# Nanobody recognition of an acyl carrier protein

The target is an acyl carrier protein from Actinomycetes.

Target sequence: MATYDEILRELPQIINKVAGTPIGEITPDKALVNDLQIDSLSMVEIVLVAEDTFNVKIPDEDLKDLVTISEVAGYIEREQA

Starting nanobody, numbered sequentially along the chain: QVQLVESGGGLVQAGGSLRLSCAASGRTISTYLIGWFRQAPGKERDIVAAINESGSRAYYADSVKGRFTISRDNAKNTVYLQMNSLKPEDTAVYYCNAKQSYGGGRYAKDSWGQGTQVTVSS

Computed backbone of the complex, before any changes:
């Protein structure tokens, strides 16, 4: 089971691999859509990879409320338990 | 650069089925994320389904889960969308989009097809 800090280290790697976003731009306060400009196709794959990586489900209805990297990481830590 | 051509659209009665094809050329799609999007008149283009490079992961929007199936045949350089139990609400132009994973950050290119019309009558 991953800690919040571990998730915060891993999420940028997933985003970089899928969307190509430079690691240095991916900080906890950044919004995935508005700041990092992640497109819809990349977003769904990032979420699916995160679900596989952390053994968690992130339904669309919950995802719409997760704006920043830190919010996604917090959700993952909370729900993987 | 990959070129995409959608086909298989048409007029179908509610409850019917259609299979859309997205044929790729110029490059093999084995290293590409592929998505099906749709756009109804006056609406934004919304993702409907997506499939990763190997086909091991697939995404479906809630509005189409259980009715639509995305698949890929990398040997034919083609992605399919099987659409069953069609509803009038599924009426839209359907587009495929291909994005190569890790394409250099803000300079990554993606490709769109020209679209294929799907019309579902009641």
């Amino acid at each position: 089971m991953a800690t919040y800090d571990e998730i915060l280290r891993e999420l940028p790697q997933i985003i970089n691999k899928v969307a190509g976003t430079p690691i240095g731009e991916i900080t906890p306060d950044k919004a995935l859509v508005n700041d990092l400009q992640i497109d819809s196709l990349s977003m769904v794959e990032i979420v699916l990879v995160a679900e596989d990586t952390f053994n968690v489900k992130i339904p669309d209805e919950d995802l719409k409320d997760l704006v920043t990297i830190s919010e996604v990481a917090g959700y993952i830590e909370r729900e993987q338990a | 650069q990959v070129q995409l051509v959608e086909s298989g659209g048409g007029l179908v009665q509610a409850g019917g089925s259609l299979r859309l094809s997205c044929a790729a050329s110029g490059r093999t799609i084995s290293t590409y994320l592929i998505g099906w999007f749709r756009q109804a008149p006056g609406k934004e283009r919304d993702i409907v389904a997506a499939i990763n490079e190997s086909g091991s992961r697939a995404y479906y929007a809630d509005s189409v889960k259980g009715r639509f199936t995305i698949s890929r045949d990398n040997a034919k350089n083609t992605v399919y969308l099987q659409m069953n139990s069609l509803k009038p609400e599924d009426t839209a132009v359907y587009y495929c989009n291909a994005k190569q994973s890790y394409g250099g950050g803000r300079y990554a290119k993606d490709s769109w097809g020209q679209g294929t019309q799907v019309t579902v009558s009641s």

All structures here are computed, and the binding outcomes drawn from them are predictions rather than measurements.

## 1. G35A and G105Q

Binder G35, in CDR1, grazes target L41, while G105, in CDR3, grazes target G20. Together these edits greatly weaken the predicted interaction, so the starting design remains the baseline. A35 still grazes L41, Q105 finds no steady partner, and the pose shifts. Either glycine may provide needed room or flexibility.

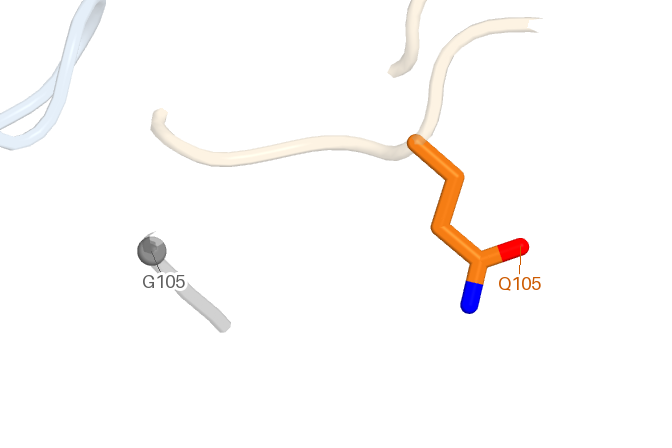
G105Q, with the old binder overlaid on the new pose and no target residue near enough to draw; close-ups show old side chains gray, new ones orange and target residues blue. Dashes in these pictures mark polar contacts in a single prediction; only those that persist from model to model count as bonds in the text.

## 2. L33F and G105D

Binder L33, in CDR1, lies against target L41 and E45, while G105 skims target G20. Predicted binding increases, and this variant becomes the baseline.

In a shifted pose, F33 reaches target L41, V44, E45 and L48, while D105 has no steady contact. A broad nonpolar ring plausibly covers this largely hydrophobic helix face better than leucine, although the edits are not tested separately.

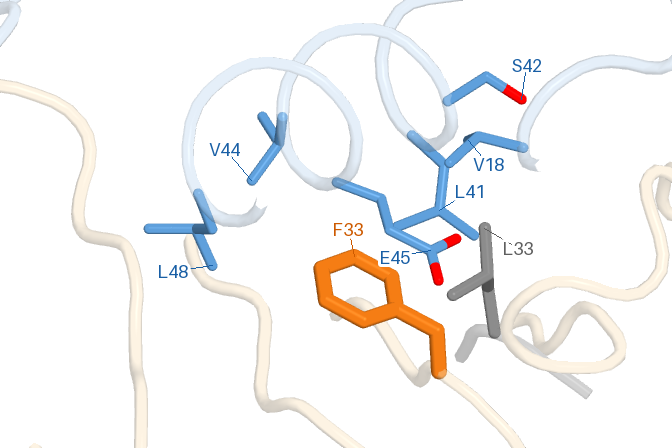
L33F among target L41, V44, E45 and L48.

## 3. R57K

Binder R57, in CDR2, rests on target L48 and forms salt bridges with E51 and D52. Modelled engagement is reduced relative to the baseline. Lysine keeps only the bridge to D52. Charge alone seems insufficient: arginine's longer reach and broad guanidinium group probably let it span both carboxylates while lying along the leucine.

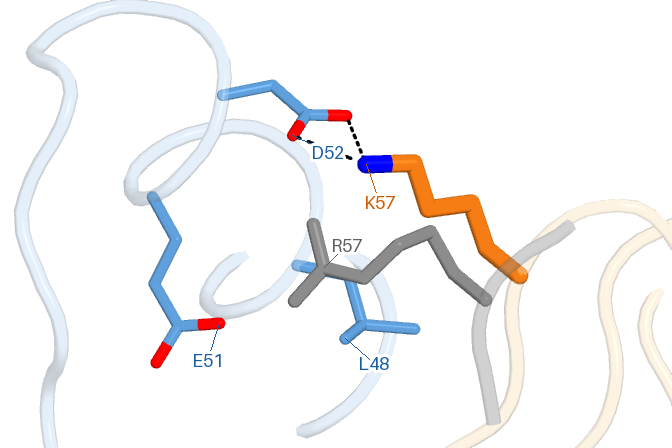
R57K beside target L48, E51 and D52.

## 4. F33Y and G104A

Binder F33 covers target L41, V44, E45 and L48, and G104 makes a backbone hydrogen bond with target V18. The variant is predicted to be strongly detrimental. Y33 retains only E45, and A104 loses steady contact. The hydroxyl may suit the nonpolar patch poorly, or alanine may distort a glycine-dependent turn.

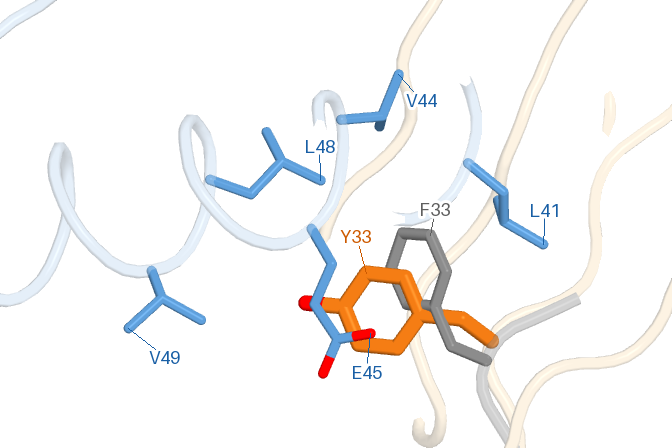
F33Y near target L41, V44, E45 and L48.

## 5. F33L and Y102R

Binder F33 spans the helix patch, while Y102, in CDR3, lies against target V49 and hydrogen-bonds through its backbone to E45. The pair weakens the predicted interaction.

L33 reaches only target L41 and E45, and R102 merely brushes K17. Several contacts revert to those of the starting pose, which hints that the ring at 33 helps set the binder's orientation, though Y102R may also contribute.

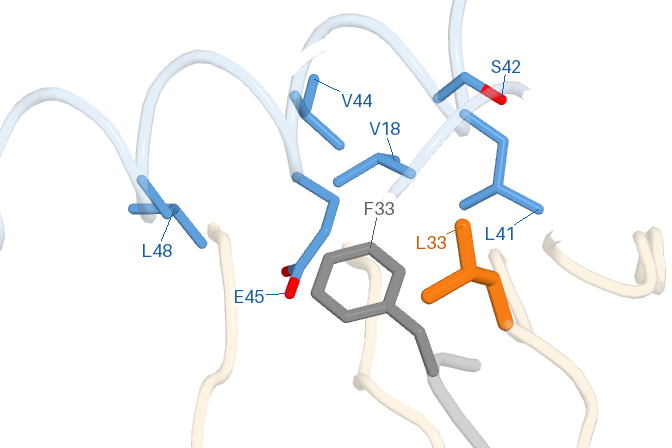
F33L among target L41, V44, E45 and L48.

## 6. F33A

This edit cuts binder F33, the ring over target L41, V44, E45 and L48, back to a methyl group. Predicted binding falls sharply, and no reliable pose emerges. With nothing else changed, the result points to F33 as an anchor: alanine is probably too small to cover the patch.

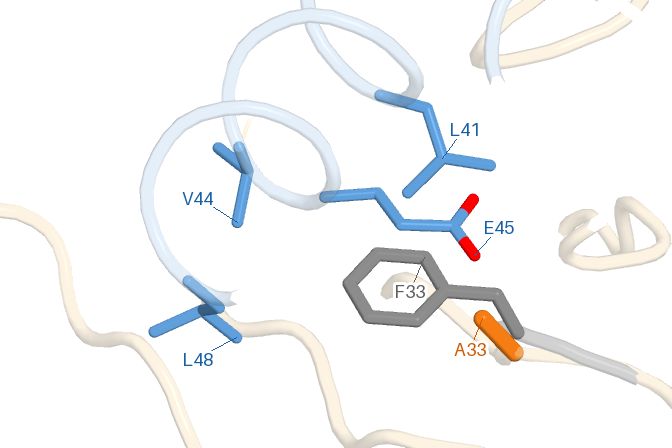
F33A overlaid on the earlier pose, with target L41, V44, E45 and L48.

## 7. F33H and R106L

Binder F33 sits on the helix patch. R106, in CDR3, forms a salt bridge with target D39, lies against A19 and hydrogen-bonds to its backbone. Modelled engagement drops far below the baseline, and the binder cannot be placed with confidence. Histidine is smaller and more polar than phenylalanine, and leucine cannot make arginine's polar links, so either could be responsible.

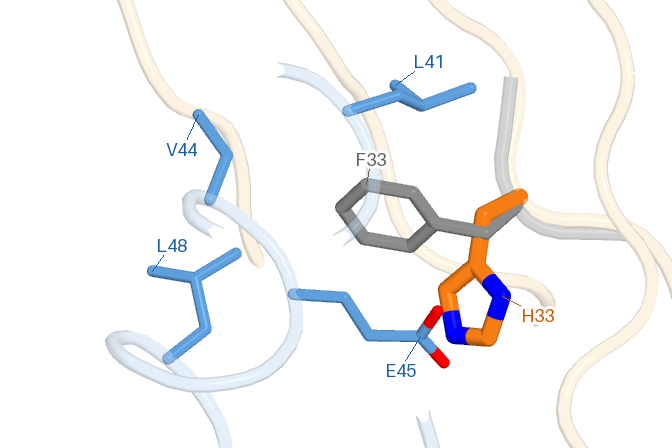
F33H overlaid on the earlier pose, with target L41, V44, E45 and L48.

## 8. F33L and I34N

Binder F33 contacts the target helix broadly, whereas neighbouring I34 only grazes target L41. The computed verdict is strongly unfavorable, again without a dependable pose. Position 34 usually faces a nanobody's core, so a polar asparagine could unsettle CDR1 and compound the loss of the ring.

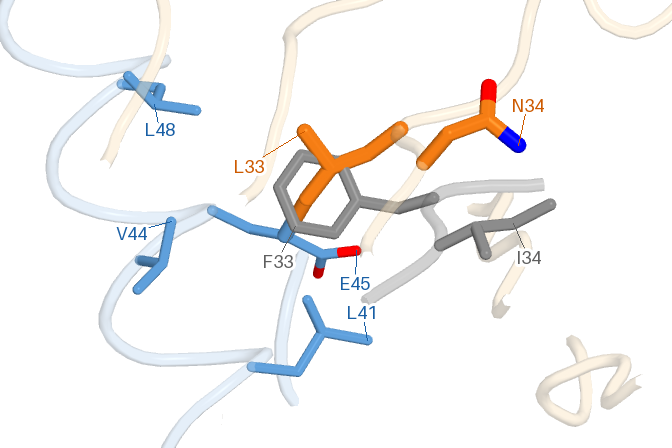
F33L and I34N with target L41, V44, E45 and L48.

## 9. I34V

Binder I34, in marginal contact with target L41, loses one methylene group. The edit strengthens the predicted interaction and joins the baseline. V34 touches L41 just as lightly, so the contacts do not explain the gain. A smaller hydrophobic residue may seat the adjacent F33 better.

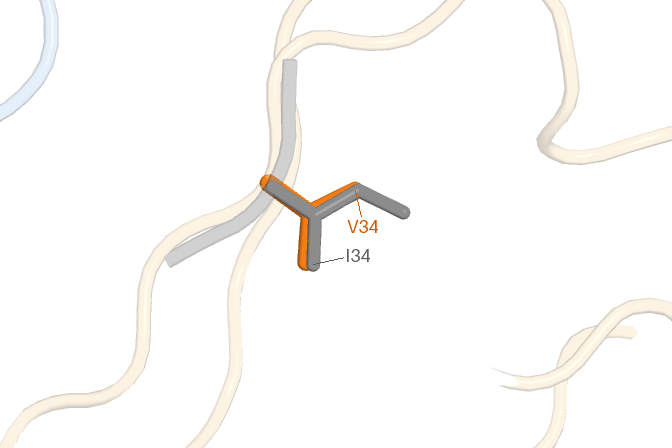
I34V, with no target residue close enough to draw.

## 10. Y107P and D110T

In CDR3, binder Y107 lies against target D39 and L41 and hydrogen-bonds to D39, while D110 has no steady partner. Predicted binding rises, and both edits enter the baseline.

P107 only skims target A19 and G20, and T110 stays unengaged. The gains lie elsewhere: binder F37 meets target S40, N97 meets L41, and S101 hydrogen-bonds to the V18 backbone. Proline may favor a useful loop shape, or removing aspartate may ease repulsion from this acidic target.

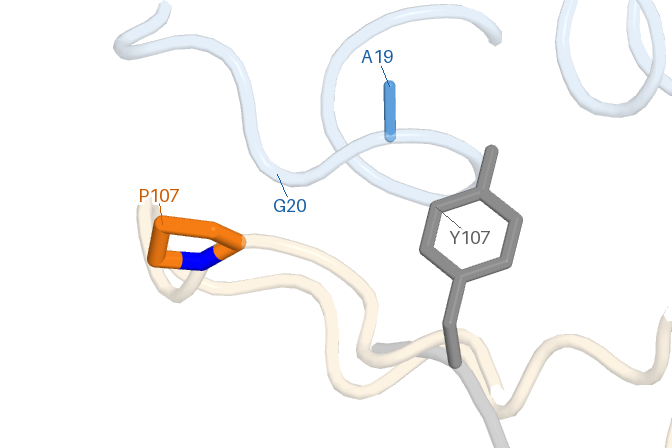
Y107P near target A19 and G20, with the old binder overlaid on the new pose.

## 11. F33L and K99H

Binder F33 covers the helix patch. K99, in CDR3, lies along target L41 and S42, forms a salt bridge with E45 and hydrogen-bonds to the V18 backbone. Modelled engagement is greatly reduced.

L33 gives up target V44 and L48, while H99 keeps only L41 and a hydrogen bond to E45. Shorter and mostly neutral, histidine probably cannot link helix and backbone as lysine does, but its cost is entangled with that of F33L.

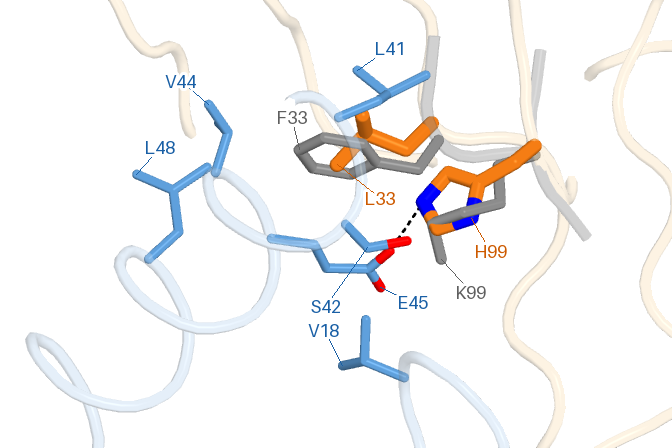
K99H and F33L with target V18, L41, S42, V44, E45 and L48.

## 12. Y59A

Binder Y59, in CDR2, rests on target V44 and D60 and hydrogen-bonds to D60. The edit is predicted to be detrimental. A59 touches only target L48, and binder framework residue I47 loses target L41. Tyrosine appears to suit this site by offering both a ring for packing and a hydroxyl for the carboxylate.

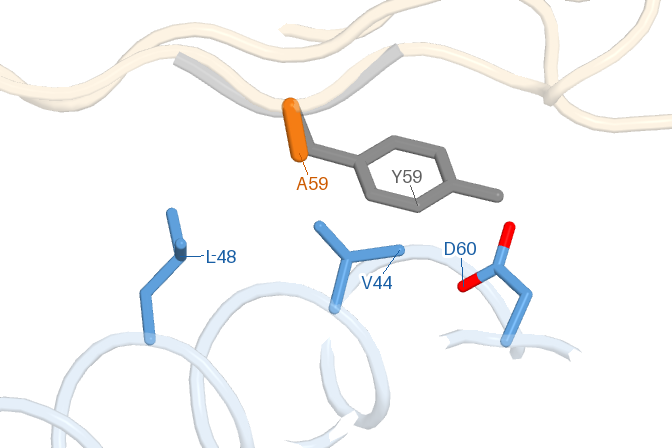
Y59A near target V44, L48 and D60.

## 13. F33R and R57T

Binder F33 and R57 share target L48, and R57 also pairs with target E51 and D52. These edits greatly weaken the predicted interaction and leave no trustworthy pose. Arginine at 33 would bring charge onto a mostly nonpolar patch, while threonine at 57 cannot form salt bridges. Both are plausible costs.

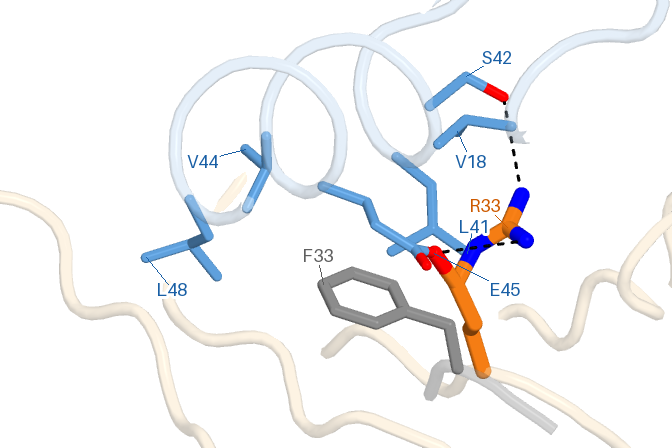
F33R among target L41, V44, E45 and L48.

## 14. F33W and G103Q

Binder F33 lies across the helix patch, and G103, in CDR3, brushes target N16 and K17. Predicted binding decreases steeply.

W33 hydrogen-bonds to target E45 and keeps L48, but loses L41 and V44. Q103 has no steady contact, and the hydrogen bonds from CDR3 to target N16 disappear. Tryptophan may be too bulky, and glutamine may reshape the loop.

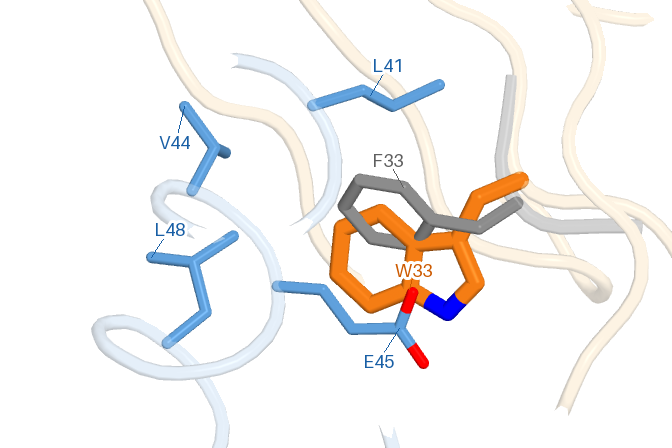
F33W near target L41, V44, E45 and L48.

## 15. Y59F and S101I

Binder Y59 hydrogen-bonds to target D60, while S101 nestles against target V18 and hydrogen-bonds to its backbone. Modelled engagement is far below the baseline. F59 still lies on target V44 and D60 but lacks the bond, and I101 contacts K17 instead of V18. Each edit removes a bonding hydroxyl, and either loss could matter.

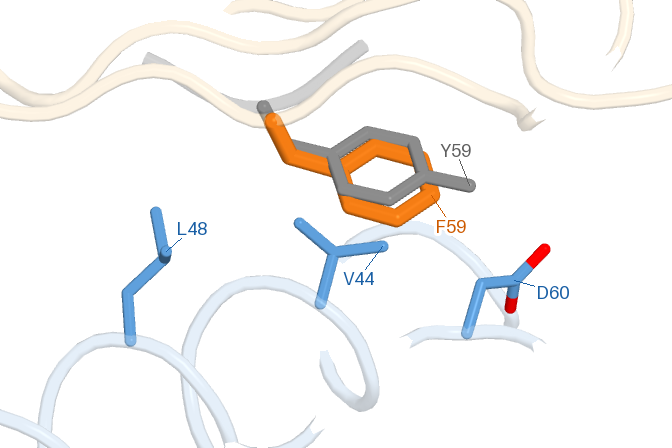
Y59F beside target V44, L48 and D60.

## 16. V34Y and R57Y

Binder V34 grazes target L41, while R57 contacts target L48, E51 and D52. The computed verdict is strongly adverse. Y57 keeps L48 but neither salt bridge. Y34 gains no contact, and binder F33 loses target V44. Crowding beside the anchor may add to the cost of the missing charge.

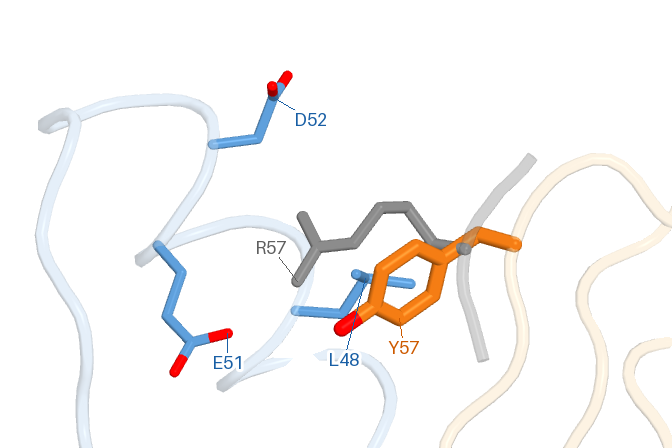
R57Y beside target L48, E51 and D52.

## 17. F33Y

Here the only change is a hydroxyl added to binder F33, over target L41, V44, E45 and L48. It weakens the predicted interaction. Y33 keeps L41 and E45 but loses V44 and L48, and binder D105 loses its hydrogen bond to the target I23 backbone. The patch seems to prefer a wholly nonpolar ring.

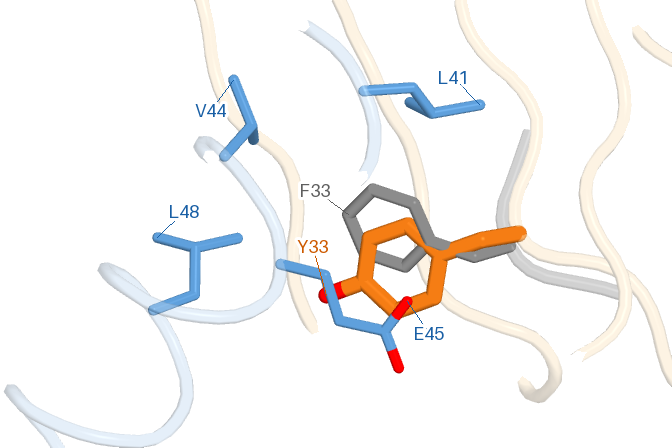
F33Y among target L41, V44, E45 and L48.

## 18. G35S and S101Q

Binder G35 skims target L41, and S101 bonds to the target V18 backbone. Predicted binding declines markedly.

S35 still only skims L41, while Q101 trades V18 for target K17 and a hydrogen bond to E45. Binder F37 and I47 lose target S40 and L41, respectively. Both positions may need small residues, though neither is tested alone.

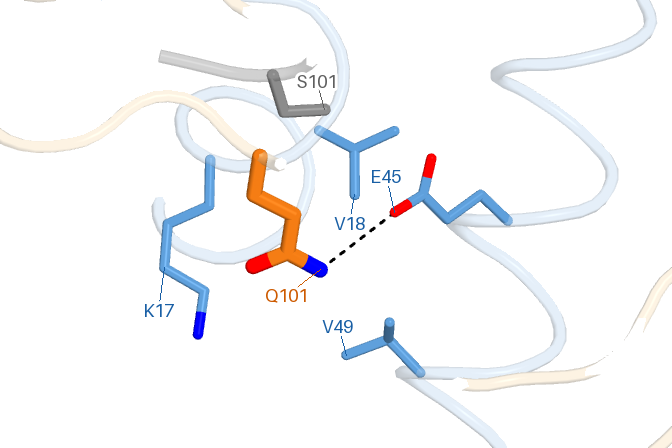
S101Q near target K17, V18, E45 and V49.

## 19. Y59K and K99L

Binder Y59 engages target V44 and D60, while K99 links the target V18 backbone to L41, S42 and E45. Modelled engagement is much reduced, and the baseline stands.

The pose shifts. K59 forms salt bridges with target E51 and D60 and lies along V47 and L48, but L99 retains only packing against E45, and binder R57 loses its bridge to E51. The new ion pairs apparently cannot repay the disruption.

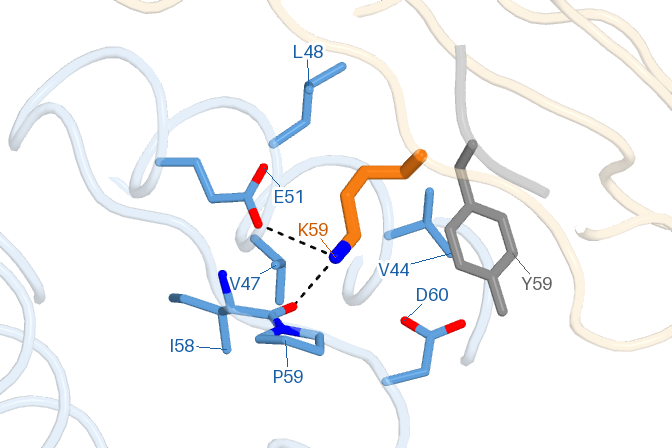
Y59K near target V47, L48, E51, I58 and D60.

## The best design

Variant 10 is the best overall, carrying L33F, I34V, G105D, Y107P and D110T. It is predicted to bind far better than the start, with a confidently modelled interface.

Final sequence: QVQLVESGGGLVQAGGSLRLSCAASGRTISTYFVGWFRQAPGKERDIVAAINESGSRAYYADSVKGRFTISRDNAKNTVYLQMNSLKPEDTAVYYCNAKQSYGGDRPAKTSWGQGTQVTVSS

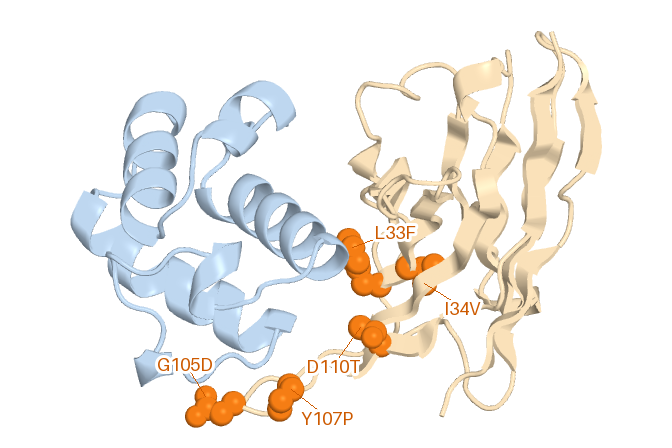
The final complex, with the target pale blue, the binder pale orange and side chains changed from the start as orange spheres.

## What the target wants

The predictions favor nonpolar coverage of the target helix face formed by L41, V44 and L48. Phenylalanine at binder position 33 does this best, assisted by framework F37 and I47, with a compact valine at 34.

Around that patch, they favor side chains that both pack and bond: binder R57 for target E51 and D52, Y59 for D60, and K99 for E45 and the V18 backbone. Single edits support R57 and Y59, whereas the case for K99 rests on paired edits.

In the final model, CDR3 also holds the target stretch from N16 to I23 through hydrogen bonds from binder S101, G104, D105 and A108. Its improving edits all come in pairs, so their individual worth is uncertain.

The predictions argue against smaller, bulkier or more polar residues at binder position 33, and against replacing R57 or Y59. More tentatively, they discourage polar or large residues at 34, losing the lysine at 99, and enlarging G35, S101, G103 or G104.